Biochemist: The target is a Caulobacterales protein containing a PEPxxWA-CTERM sorting domain: MARFAKLAAFAAGLALAAAGAQAQAATWLVTYTASSGAPASANLTVEVADLLNAVGGHDVLGITGDVDGDAITGVITNPVQPFQWWTSDGLFIVDNVLYPTAPSISNAGLFFAGASGNEYNLFSDSASTYELYRAQSGVGYLANSIGAVALVQAPRGPEVESLRGPGAVPEPASWALMILGFGAVGAALRSRRVTLPA

The starting nanobody, numbered sequentially along its chain, is: QVKLQQSGGGLVQPGGSLRLSCAASESTLSKSPGGWYRQAPGNQRELVATINNVDYINYADSVKGRFTISRDNAKNTVYLQMNNLEPGDTAVYYCNLAESRRRSGITIYWGQGTQVTVSS

The two are predicted to dock like this:
Amino acid sequence: MARFAKLAAFAAGLALAAAGAQAQAATWLVTYTASSGAPASANLTVEVADLLNAVGGHDVLGITGDVDGDAITGVITNPVQPFQWWTSDGLFIVDNVLYPTAPSISNAGLFFAGASGNEYNLFSDSASTYELYRAQSGVGYLANSIGAVALVQAPRGPEVESLRGPGAVPEPASWALMILGFGAVGAALRSRRVTLPA
Amino acid sequence: QVKLQQSGGGLVQPGGSLRLSCAASESTLSKSPGGWYRQAPGNQRELVATINNVDYINYADSVKGRFTISRDNAKNTVYLQMNNLEPGDTAVYYCNLAESRRRSGITIYWGQGTQVTVSS
């Protein structure tokens, strides 16, 4: 009788260990606020791979949120040449990477699409100054603004985060509840940056 | 300050050719990313062709094989060679050049516009 119970517990333990071997991802809240120009604001939820890539950054797996109310439909990942990515108008290099050291968004920066047909490039200038470039496929440049970025790592969702592979976004249910509950009180949240390697 | 001076437009028969020029007033825009755009009355501006700082070139599908973008960095000039012109190519053509991103902000300079008319 006891032998079967021990075998069942051992099989359950192995299943959990196997589930933990899947690729992991992290979620970042990225807020851009312009000091001049347009677009005026961006509120982004950025999913990144936990593993560092060959250049020491975390590949962006997905982007949602909005730019001035234009809903973001995703990161744009069309490489023009092997290992190089450009804005759709062909003018600027983009990398779609978050770096563990400042500036977390490089001078190449993030490239992502809005539901309105706008395309956005969020990138850093010198120091801590950022820009948001807005263009449209087939039209080119429309506007740009200069501003600042704040980045906060969101808590991991409890359900299936460890089971998701690259390109998947964790289920945000518990993450959304924690964000709503702690929007005014950030001190209660533990920072994963203290426990992660640089 | 920085000016982009356009030239080379005009009236042409279908099947004809024109060459547009966009000369920058300062050498600081040498090798800068930029391109050509067009706008016909009542239409939204359309991207025609672009060239970046490492000479990667992008064309609108409507002009591939007929138009060629090029530049002369010694003259700070970007060109658009337009061959086999069609009445649908009739528009005001604009060039632009973008200043380096490693300065404070993107500054995009625009030419004054050049009319191209292809008579039907």

Where does it sit?

Structural biologist: On strands and loops rich in aromatic residues. Its CDR2 meets the target's W86-to-L91 loop, CDR3 covers target F92, F123, Y133 and Y141, and the framework lies along target G138 to Y141. All structures and binding effects here are computed, not measured, and may be mistaken.

Biochemist: What do N52M and Y56H do in CDR2?

Structural biologist: Predicted binding is far weaker, with no reliable placement. In the parent sequence, N52 touches target W86 and L91 and hydrogen-bonds to the G90 backbone, while Y56 meets target V80. Methionine cannot donate that bond, though either substitution could be responsible.

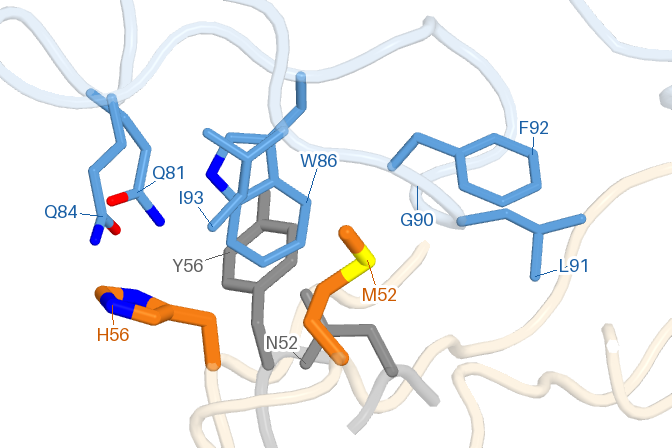
N52M and Y56H, old side chains gray and new orange, with target W86, G90 and L91 in blue. These views use one predicted model apiece and draw its polar contacts as dashes; the text follows the consensus of the predictions, so the two can differ.

Biochemist: And I106V in CDR3?

Structural biologist: It is expected to hurt. The shorter valine keeps target F123 and Y133 and adds F92, but backbone hydrogen bonding moves from target E131 and N144 to Y133, suggesting a less favorable seating of the loop.

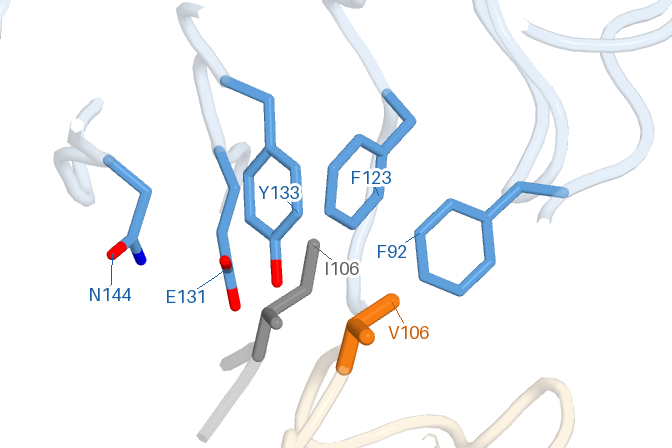
I106V with target F92, F123, E131, Y133 and N144.

Biochemist: What about P33N in CDR1 with Y56S?

Structural biologist: This candidate is predicted to bind far worse and cannot be placed confidently. P33 rested against target L91 and Y56 against target V80, so exchanging both rings for small polar groups may sacrifice useful packing.

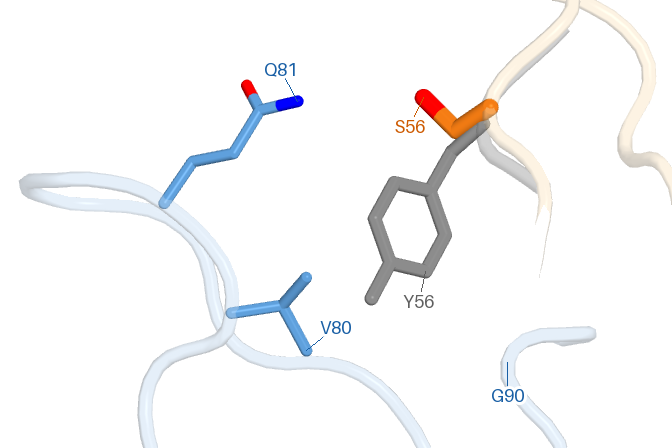
Y56S overlaid on the parent pose, with target V80, Q81 and G90.

Biochemist: N52S with G105D?

Structural biologist: The modelled interface deteriorates sharply, leaving no trustworthy pose. Serine may fall short of target G90, and binder G105 bonded through its backbone to target D125 and E131, acidic neighbors that could repel aspartate. The effects cannot be separated.

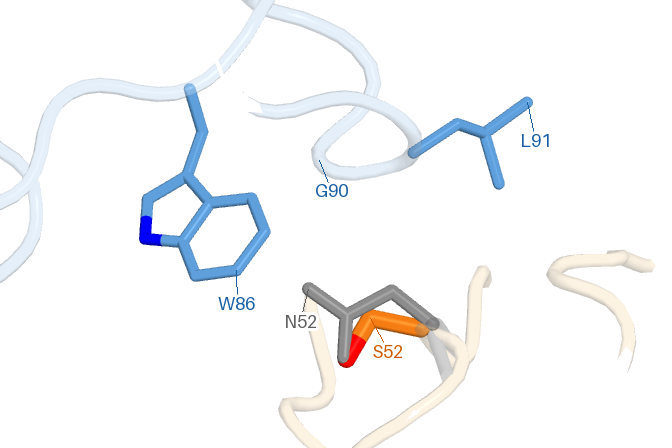
N52S overlaid on the parent pose, with target W86, G90 and L91.

Biochemist: How does Y56V fare alone?

Structural biologist: It is predicted to weaken binding. Valine touches target W86 instead of V80, while binder V54 loses W86. Despite new contacts elsewhere, binder T50 and N52 lose their hydrogen bonds to the target's D89 and G90 backbone, a plausible cost.

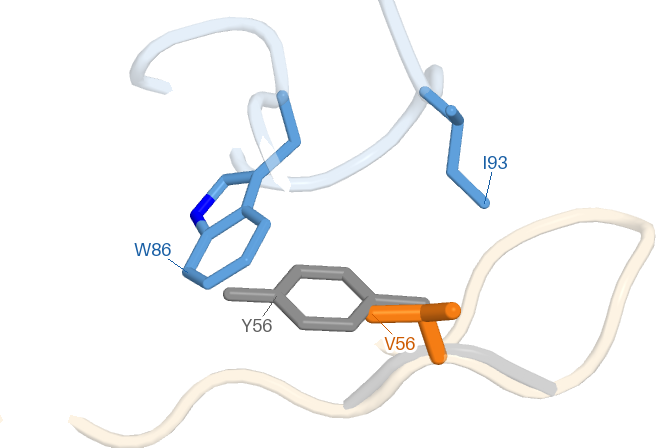
Y56V with target W86 and I93, the parent overlaid on the new pose.

Biochemist: What about T107K in CDR3?

Structural biologist: Predicted binding is stronger, and this becomes the parent sequence. Neither threonine nor lysine contacts the target consistently, so the contacts do not explain the gain.

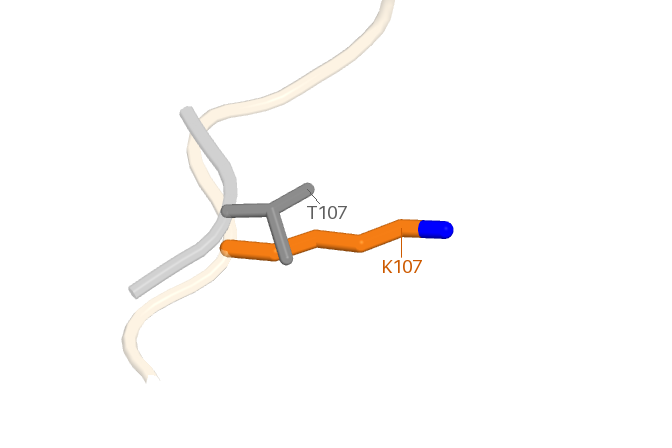
T107K, with no target residue close enough to draw.

Biochemist: G34V in CDR1 with R101K in CDR3?

Structural biologist: The pair is expected to hurt. R101 lay against target F92, N107 and F123, hydrogen-bonding to N121 and the N107 backbone. Lysine keeps the charge but lacks arginine's flat, branched tip and makes no lasting contact. Binder position 34 also loses its faint touch on target L91.

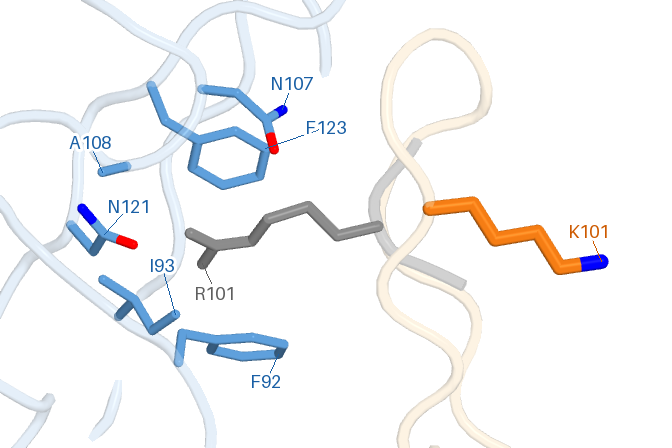
R101K with target F92, N107, N121 and F123.

Biochemist: And G34V by itself?

Structural biologist: Predicted binding is much weaker, so the previous loss need not come from lysine. Valine, like glycine, only grazes target L91. The damage looks indirect: binder Q44 and R101 lose hydrogen bonds to target Q136 and N107, and binder I106 leaves target F92.

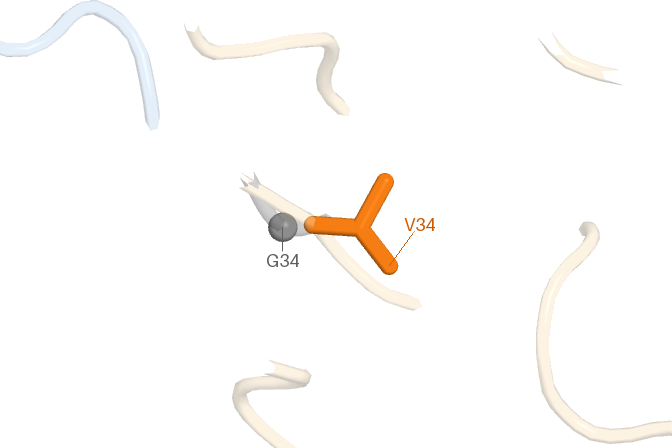
G34V, the parent overlaid on the new pose, with no target residue close enough to draw.

Biochemist: What happens with Y56L and CDR3's S104L?

Structural biologist: Predicted binding is about unchanged, so the parent sequence stays. L56 meets target W86, as tyrosine does in this parent, and position 104 remains peripheral. The pose shifts and binder R101 loses several interactions, suggesting they are not all essential.

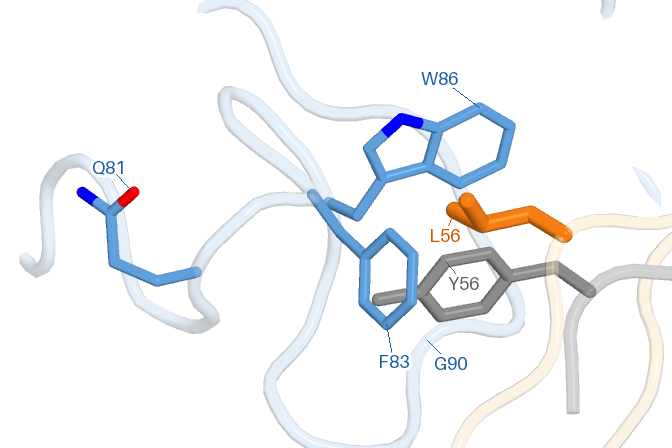
Y56L with target Q81, F83, W86 and G90.

Biochemist: G34R with S104T?

Structural biologist: The modelled interface deteriorates greatly. Both positions only skim the target before and after, but binder N52 loses target G90 and L91, and binder R101 loses target F92. Either substitution might disturb the surrounding loops.

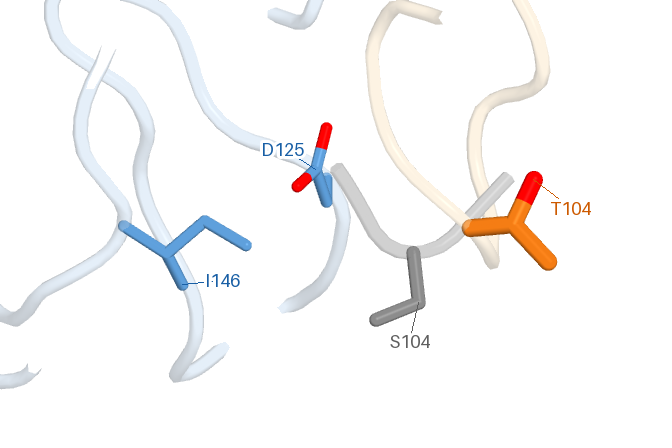
S104T with target D125 and I146.

Biochemist: What does N58S do in CDR2?

Structural biologist: It is predicted to bind about as well and is not kept. Serine gives up asparagine's light contact with target S88 and D89. In a shifted pose, added packing on target W86 and D89 may offset lost hydrogen bonds from binder T50 and N52.

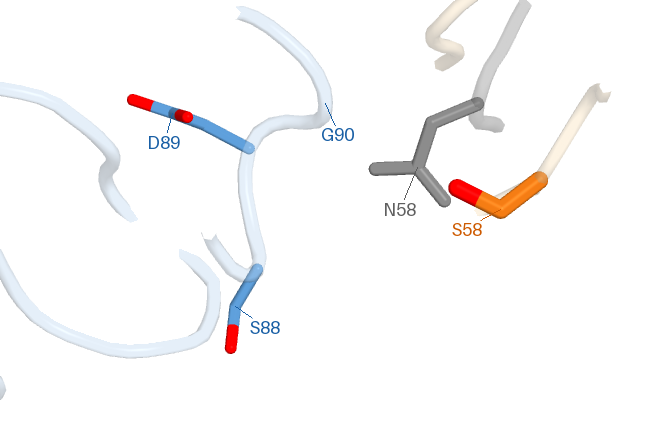
N58S with target S88, D89 and G90.

Biochemist: R101Y and I108Y, both in CDR3?

Structural biologist: Together they are predicted to weaken binding greatly. Y101 holds none of arginine's contacts, although binder R102 takes over target F92 and F123. Y108 meets target Y141 as isoleucine did, so neither new ring finds an additional partner.

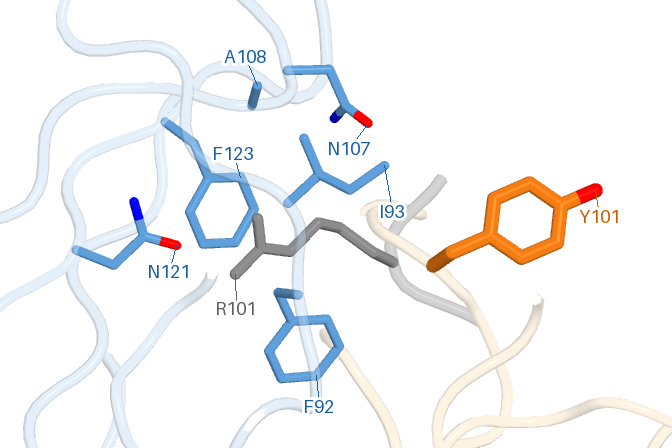
R101Y with target F92, N107, N121 and F123.

Biochemist: How about N58L with CDR3's A98F?

Structural biologist: The modelled interface improves, and both join K107 in the parent sequence. Leucine rests against target D89, which asparagine only brushed. Alanine reached just target F92, whereas phenylalanine spans L91, F92, Y133 and Y141. Filling that hydrophobic patch probably helps, though the gain belongs to the pair.

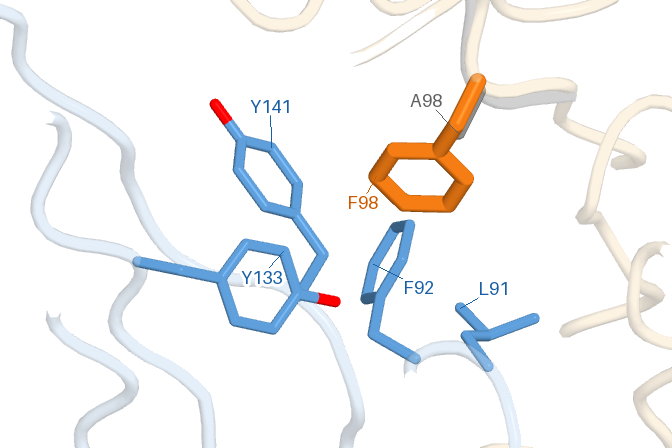
A98F with target L91, F92, Y133 and Y141.

Biochemist: L58P with R102K?

Structural biologist: This candidate is predicted to bind worse. Proline contacts target G90 instead of D89, and lysine loses arginine's glancing contact with target D125. Proline's constrained backbone may suit CDR2 poorly, but its effect is not isolated.

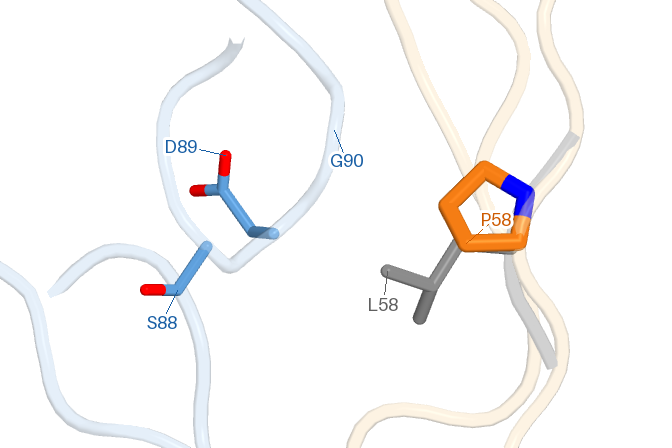
L58P with target S88, D89 and G90.

Biochemist: And F98Q?

Structural biologist: It is expected to hurt badly. Glutamine keeps target F92 and Y133, even hydrogen-bonding to the latter, but loses L91 and Y141. A polar bond apparently cannot replace a ring's broad nonpolar contact here.

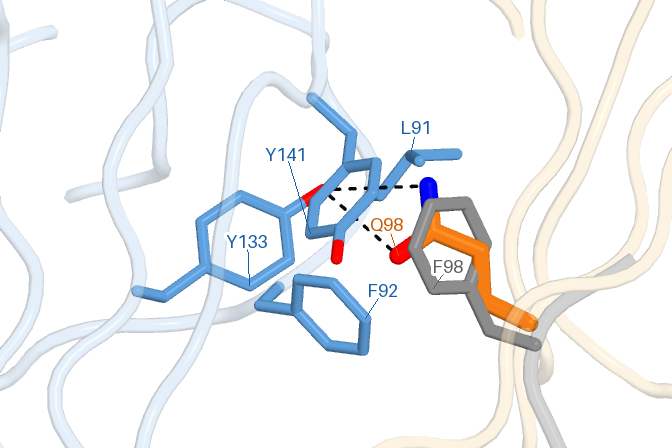
F98Q with target L91, F92, Y133 and Y141.

Biochemist: What about G34Y with I108V?

Structural biologist: The pair is predicted to strengthen binding and is carried forward. Y34 still only grazes target L91, and V108 keeps target Y141. Binder I106 gains packing on target F92 and a backbone bond to N144, while binder P33 loses target L91 and F92. CDR3 may settle better, but neither substitution can be credited alone.

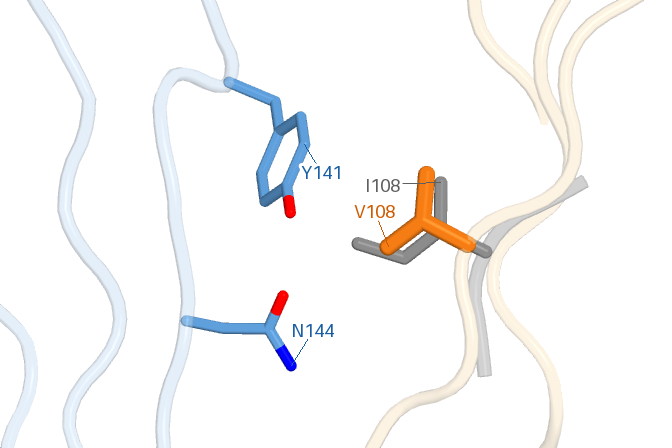
I108V with target Y141 and N144.

Biochemist: Which candidate is best overall?

Structural biologist: The one combining G34Y, N58L, A98F, T107K and I108V. It has a confidently modelled interface and is predicted to bind far better than the start: QVKLQQSGGGLVQPGGSLRLSCAASESTLSKSPYGWYRQAPGNQRELVATINNVDYILYADSVKGRFTISRDNAKNTVYLQMNNLEPGDTAVYYCNLFESRRRSGIKVYWGQGTQVTVSS

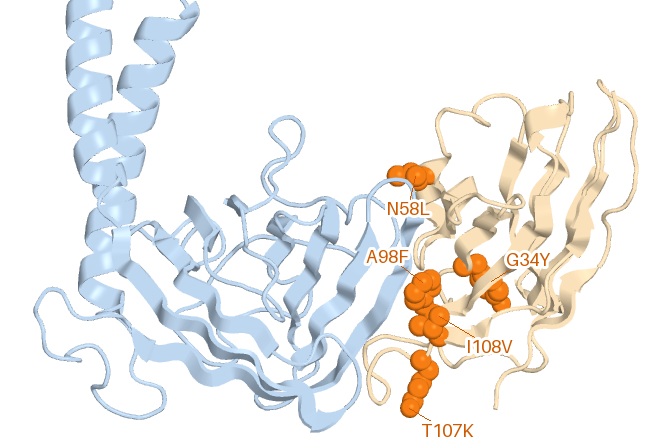
The final complex, target pale blue and binder pale orange, with substituted side chains as orange spheres.

Biochemist: So what does this target want from a binder?

Structural biologist: The predictions favor a hydrophobic CDR3 center: phenylalanine at 98 against target L91, F92, Y133 and Y141, isoleucine at 106 against target F92 and F123, and an aliphatic residue at 108 on target Y141. In CDR2, they favor polar T50 and N52 bonding to the target's loop backbone, with V54, Y56 and L58 supplying packing. Framework Q44, R45, L47 and W110 hold the target's G138-to-Y141 stretch.

They disfavor glutamine at binder position 98 and valine at 34, 56 or 106, though tyrosine's acceptance at 34 rules out a simple size limit there. On the less certain evidence of paired substitutions, they also argue against replacing binder N52, putting proline at 58, or placing an acid beside target D125 and E131.